How does a small protein grip a surface where greasy side chains sit among charges and exposed backbone? Covering nonpolar groups is generally favorable, but any polar group that loses its water along the way needs a new partner. This site on phosphoglycerate mutase from Candidatus Uhrbacteria poses that problem to a 75-residue minibinder.

Target sequence: MNPLLIPYPETVVFIRHAESEGNVRTREEQRCFPVGTNAYKLSPRGREQARITGERVRELFPKPDRVIRSYYARTNETARIIYPDLEIREDPLLAERDRGIWTNATEKEVSVCMPWEIRRRDEQGVYHYRASGGENIPDVERRVREFRRSIRFNYSGKTIVVVGHSQWILLWQKIVHDWPMEETMRRFIAGEWVENASILIYHNTWSEEFGKHILTHDPETDYEVPWKDKL

Starting binder: MSEIEFEKTDDGVRIIVRVEKGDEITTIEYTLDLNMDEYDRYRFFLDILRTVSSYDDDAYDKLKELKEELDEFLN

A model of the two together, with the target as the first chain:
Amino acid sequence: MNPLLIPYPETVVFIRHAESEGNVRTREEQRCFPVGTNAYKLSPRGREQARITGERVRELFPKPDRVIRSYYARTNETARIIYPDLEIREDPLLAERDRGIWTNATEKEVSVCMPWEIRRRDEQGVYHYRASGGENIPDVERRVREFRRSIRFNYSGKTIVVVGHSQWILLWQKIVHDWPMEETMRRFIAGEWVENASILIYHNTWSEEFGKHILTHDPETDYEVPWKDKL
Amino acid sequence: MSEIEFEKTDDGVRIIVRVEKGDEITTIEYTLDLNMDEYDRYRFFLDILRTVSSYDDDAYDKLKELKEELDEFLN
């Protein structure tokens, strides 16, 4: 077999950034905060989550071939706590969904300040609606598919650790598990995504059924929230 | 209790917000620059809404009325 025909990394590890200032602030608190949402840092509790998860990640993956993060301060800080001594690469494909005018705003506020956005969302539906200045879910899906294609070729046979975001990871799961739009949207609307500072693992597996390499995930062994029972 | 008024200026619209808390009346002025794009206008009104909300439970309805009056005034 040609080594260049073995697609995908050997192992892909996803870690959702730890609890951030944005995860714990109310609308009023966010309004008064002096930095933009991409610059929010980890909360004190988030730093502890990252430390505990980092101990486990380093036990499982002491020498990954690459650590990759989005451009957000919270993924950078999470990645630095987990791997303080390794090079961490930034990939713009890993950005969270940009909510545009909804960023740091409530539905009530948008209904006053830009009411036609409410009507557009209701008419187009949550999946297709693209807020002014933002992304819809298909826009993010395109970035996730491009990331999967990129790692398939650039990290063949390697172990990579990816520190990313909840909605991005949900859409990765949708694409890799081939979830239908209805199931994906049910999870999205319910907020059923991976926990802060959780570890989600995918393995490169030869599939006899499909005659090719695929990424597989065992829900019993390949998902952990190491801090959950300790904080 | 709040009261919101506006007046034309050379380069835009001055919006005057008077809020009453206890026996004190506070006057806050905002300047709407007519060259603001739609996003900057959104942020401008969002800031006013949040400020008025600190003083008046009716802020949502009052700002909605302000925007309607401004649209008529400017168009």

The binder begins with two helices against the target. From helix 1, Y42, L46 and L49 cover a patch that includes target I101, V112, C113 and M114, while binder R50 pairs with target E109. From helix 2, Y60, L63 and K67 gather around target V112.

All structures and binding effects here are computed rather than measured, and may be mistaken. Each trial mutates the working design, meaning the best so far, and is compared with it.

## Trial 1: Positions 45 and 46

Should F45→I/L46→P worry us or encourage us? It should worry us, as binding is predicted to worsen.

Binder L46 rests against target E109 and C113, and binder F45 grazes C113. The variant has no reliably modelled placement. Proline lacks the backbone NH needed for a helical hydrogen bond, so it may distort helix 1, though its effect cannot be separated from the loss of phenylalanine.

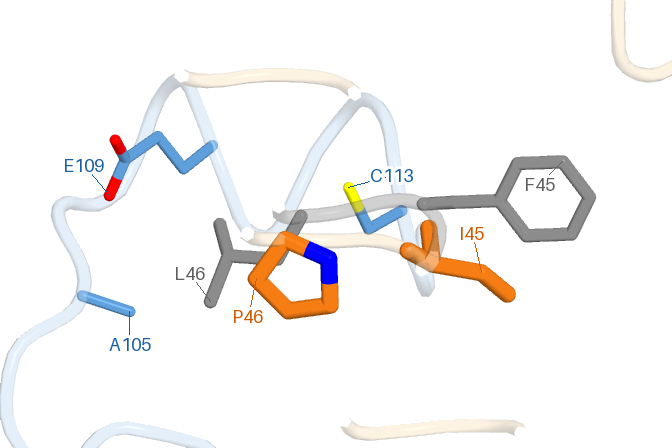
F45→I/L46→P is laid onto the earlier design's pose near target A105, E109 and C113, with old side chains gray, new ones orange and target residues blue. Each close-up shows one of several predicted models, with close polar atoms joined by dashes; a bond that most other predictions lack is treated as absent in the text.

## Trial 2: Positions 46 and 51

Is L46→Y/T51→Q better, worse or a tie? Worse, according to the prediction.

Binder T51 has no consistent target contact, so suspicion falls on position 46. Tyrosine may be too bulky for leucine's place against target E109 and C113. That remains an inference, since two residues change and the variant's binding position is uncertain.

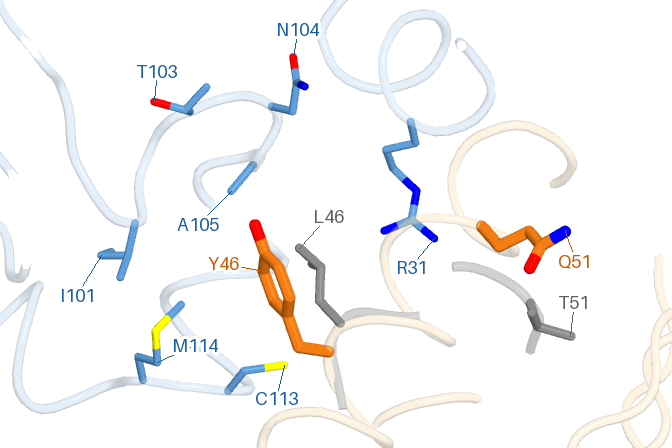
L46→Y/T51→Q is shown with target residues including R31, I101, N104 and C113.

## Trial 3: Position 49

How does L49→A change affinity for the target? It is predicted to lower it.

Binder L49 lies across target E109, V112 and C113. With alanine, no dependable bound arrangement emerges. Alanine suits a helix well, so the likelier trouble is that its lone methyl group cannot cover the surface that leucine does.

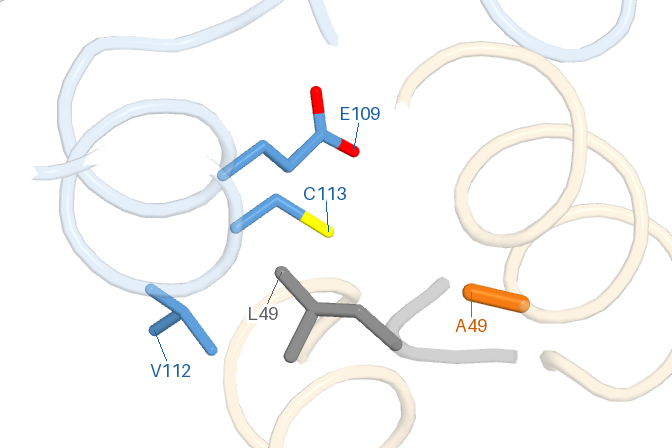
L49→A is shown beside target E109, V112 and C113.

## Trial 4: Positions 43 and 67

Does R43→Y/K67→R leave affinity where it is? No, predicted affinity increases, and both mutations enter the working design.

Binder K67 leans on target V112 and C113. Arginine hydrogen-bonds to the V112 backbone and lies against target C113 and P115, plausibly helped by its longer reach and flat, donor-rich tip. At binder position 43, an arginine with no steady contact becomes a tyrosine that brushes target G100 and I101. Elsewhere, binder Y42 gains contact with target V110, while binder L63 eases away from V112. Either mutation, or both, could supply the benefit.

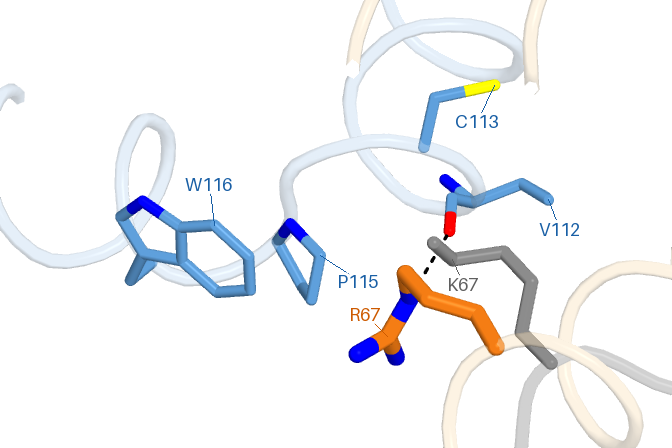
K67→R is shown with target V112, C113, P115 and W116.

## Trial 5: Positions 49 and 50

Which way does binding move with L49→Q/R50→A? Sharply downward, in the prediction.

Binder R50 forms a salt bridge with target E109, hydrogen-bonds to the backbone of target N104 and rests against target R31 despite their shared charge. Alanine can make neither polar link, and glutamine puts an amide where binder L49 meets nonpolar target V112. Both changes could hurt, but the variant cannot be placed with confidence.

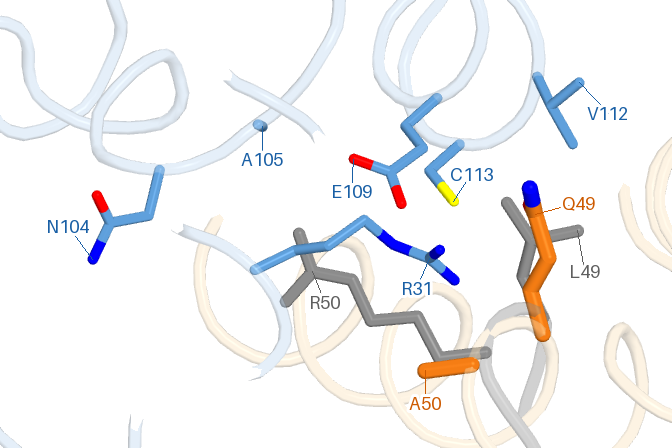
L49→Q/R50→A is laid onto the earlier design's pose near target R31, N104, E109 and V112.

## Trial 6: Positions 38 and 49

Is E38→N/L49→A cause for concern or for hope? For concern, with binding expected to be far weaker.

Binder E38 lies against target M114 and W116, and binder L49 against target E109 and V112. Both replacements are shorter, and no convincing complex results. L49→A is already unfavorable alone, but in an earlier design, so asparagine's share of this larger loss is unclear.

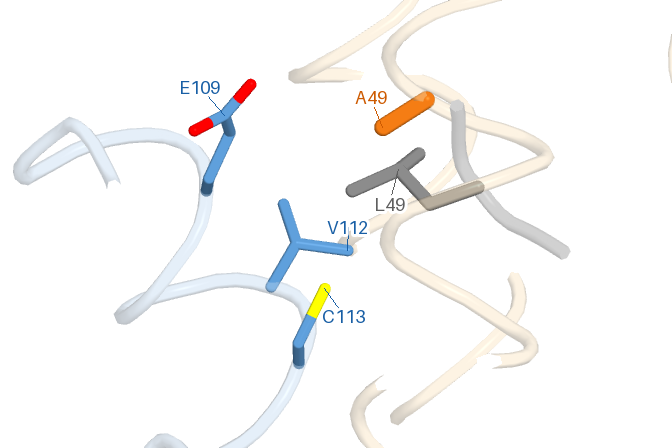
L49→A appears with target E109, V112 and C113.

## Trial 7: Position 53

Does S53→Y come out ahead, behind or level? Its predicted binding falls behind.

Binder S53 hydrogen-bonds to target R31, whereas tyrosine only skims that residue. Both side chains carry a hydroxyl, but tyrosine holds it beyond a rigid ring, probably too far out to make the same bond.

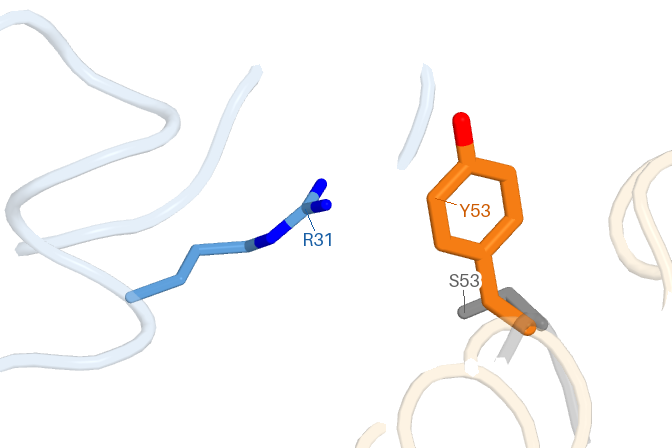
S53→Y is shown beside target R31.

## Trial 8: Positions 60 and 64

What does Y60→T/K64→Y do to affinity? It greatly lowers the computed affinity.

Binder Y60 spreads over target K108, E109 and V112, while binder K64 hardly reaches V112. An aromatic ring can cover both valine and the carbon stems of charged residues. Threonine is probably too small for that job, and a tyrosine one turn along does not appear to compensate. With no trustworthy pose for the variant, the separate effects stay unresolved.

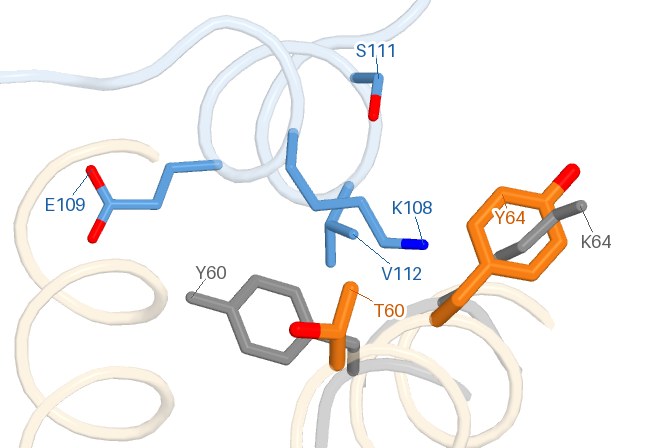
Y60→T/K64→Y is shown with target K108, E109, S111 and V112.

## Trial 9: Position 63

Is affinity unchanged by L63→I? No, modelled affinity rises, and I63 joins the working design.

Binder L63 makes only glancing contact with target V112, whereas isoleucine settles against it. The two side chains are equal in size, but isoleucine branches closer to the backbone, which suggests a gain from better shape matching.

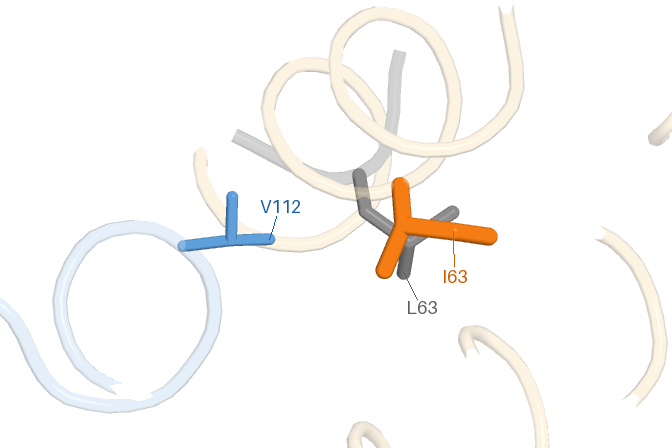
L63→I is shown next to target V112.

## Trial 10: Positions 42 and 50

In which direction does Y42→L/R50→K take binding? The prediction goes steeply down.

Binder Y42 nestles among target I101, V110, C113 and M114 and hydrogen-bonds to the I101 backbone. Leucine offers neither the broad ring nor the hydroxyl. Lysine keeps the charge of binder R50 but lacks the forked tip that may help it engage target R31, N104 and E109 together. The variant's placement is uncertain, and neither mutation can be blamed alone.

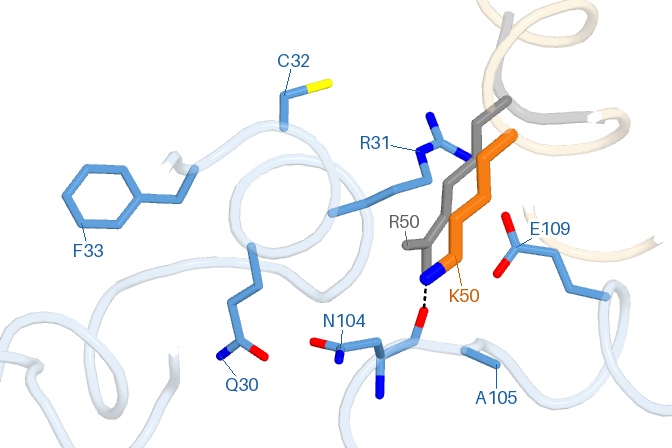
R50→K is shown with target residues including R31, N104 and E109.

## Trial 11: Positions 49 and 53

Should we welcome L49→Y/S53→E or be wary of it? Be wary, because binding is predicted to become much worse.

Tyrosine at binder position 49 keeps contact with target E109 but loses target V112. Binder S53, now only just touching target R31, becomes a glutamate that forms a salt bridge with it yet also sits near the negative E109. Binder Y60 loses its E109 contact too. Lost packing and charge repulsion plausibly outweigh the new ion pair.

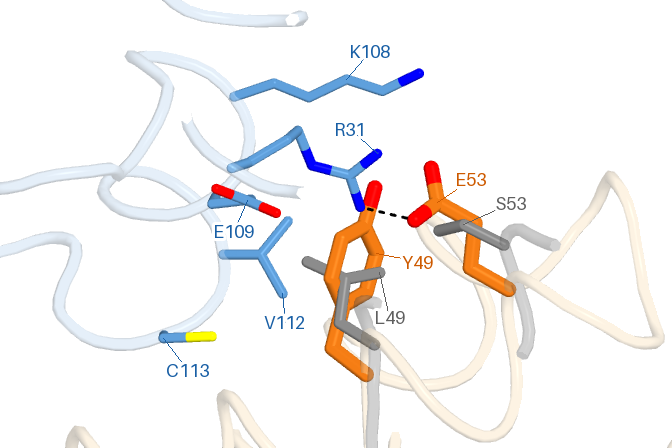
L49→Y/S53→E is shown with target R31, K108, E109, V112 and C113.

## Trial 12: Position 39

Is Y39→I a gain, a loss or a tie? It is a predicted gain, and the working design takes on I39.

Both side chains sit against target I101 and S132, so their partners alone do not explain the result. Next door, however, binder E38 picks up packing against target M114 and a hydrogen bond to target W116. The smaller isoleucine may let this end of the helix seat more closely.

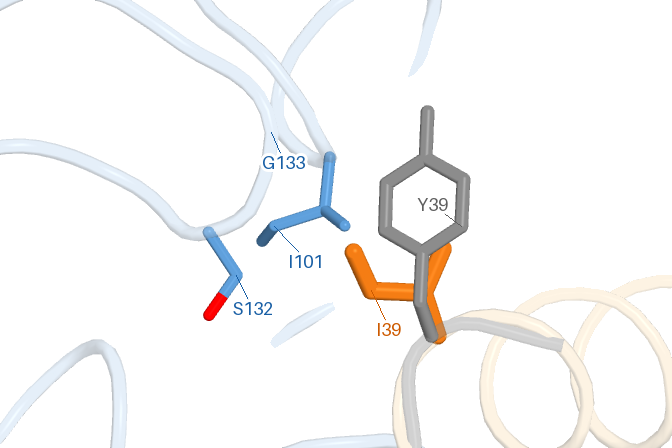
Y39→I is shown with target I101, S132 and G133.

## Trial 13: Position 38

How does affinity respond to E38→Q? It is expected to stay about the same, so the working design keeps E38.

Glutamine only brushes target M114 and W116, giving up glutamate's packing and its hydrogen bond to W116. Meanwhile, binder R50 gains a hydrogen bond to the backbone of target R31. These changes may cancel, or the contacts at position 38 may contribute little.

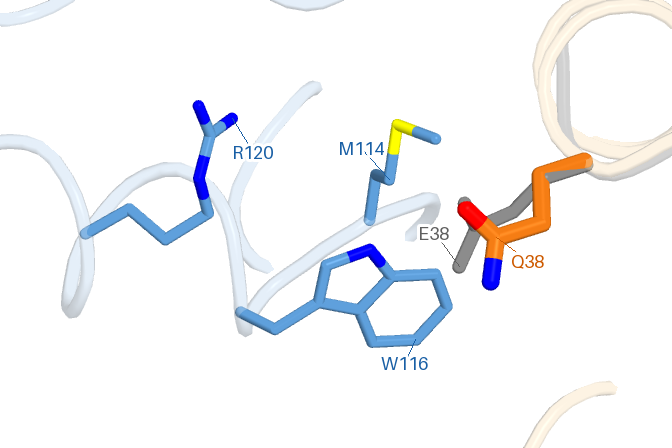
E38→Q is shown with target M114, W116 and R120.

## Trial 14: Positions 39 and 50

Does affinity hold steady with I39→E/R50→K? No, predicted affinity drops a long way.

Where binder I39 fits against target I101 and S132, glutamate merely grazes them and target G133, bringing a charge beside a nonpolar side chain. Binder K50 retains the links to target E109 and the N104 backbone but loses contact with target R31. Binder L49 gains contact with target C113, without rescuing the design. Poorer packing at either mutated position could explain the loss.

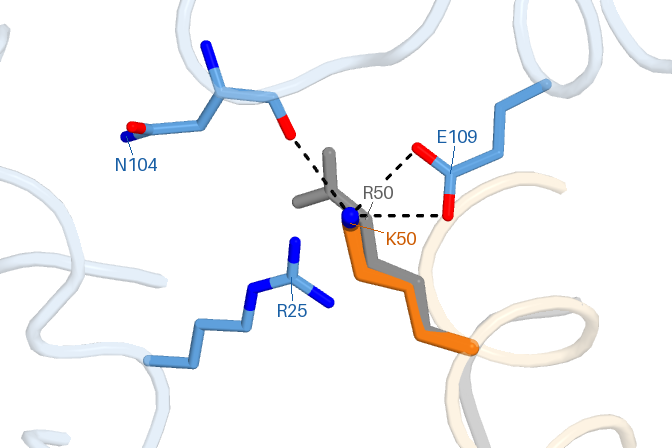
R50→K is shown near target R25, N104 and E109, with the old binder laid onto the new pose.

## Trial 15: Position 43

Does Y43→W move binding up, down or nowhere? Computed binding moves down.

Binder Y43 lightly touches target G100 and I101, while tryptophan presses against I101. The contacts do not explain the decline, although the larger ring might carry a cost in fit.

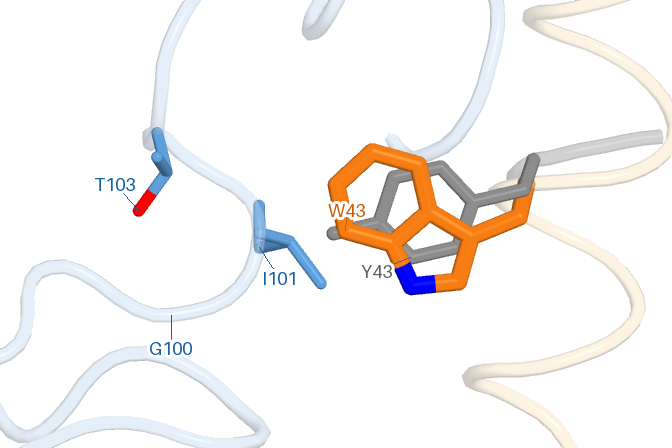
Y43→W is shown with target G100, I101 and T103.

## What this target wants

The best design carries Y39→I/R43→Y/L63→I/K67→R. It is predicted to bind far better than the starting binder, with a confidently modelled interface.

Final binder: MSEIEFEKTDDGVRIIVRVEKGDEITTIEYTLDLNMDEIDRYYFFLDILRTVSSYDDDAYDKIKELREELDEFLN

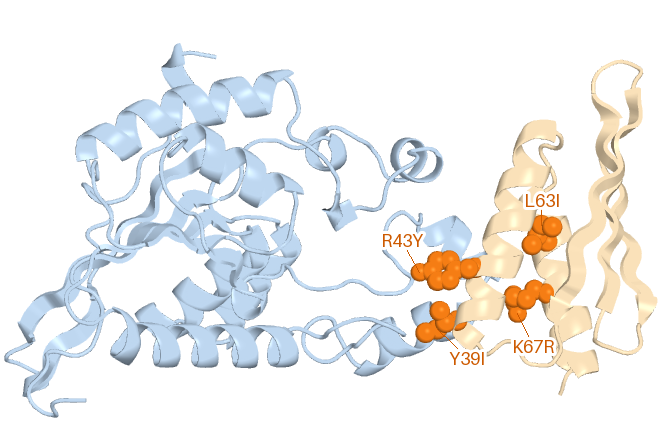
The final complex is shown with the target pale blue, the binder pale orange and the side chains that differ from the start as orange spheres.

On binder helix 1, the predictions favor isoleucine at 39 against target I101, and leucines at 46 and 49 over the patch formed by target E109, V112 and C113, with binder F45 alongside. They also favor keeping binder Y42 and R50, which combine packing with hydrogen bonds to the target backbone, R50 adding a salt bridge to E109. Tyrosine is preferred to tryptophan at 43 and serine to tyrosine at 53, while 38 accepts glutamate or glutamine.

On helix 2, the favored arrangement surrounds target V112 with an aromatic ring at 60, isoleucine at 63 and a backbone-binding arginine at 67. Support for binder positions 42, 45, 46, 50, 60 and 67 comes from paired mutations, so their individual roles are less certain.

The predictions argue against proline within the contact helix, shrinking the side chains that cover V112, and putting a negative charge beside target I101 or E109. Extra bulk is no dependable help either: they favor side chains shaped to the nonpolar patch, with polar groups placed where a partner is within reach.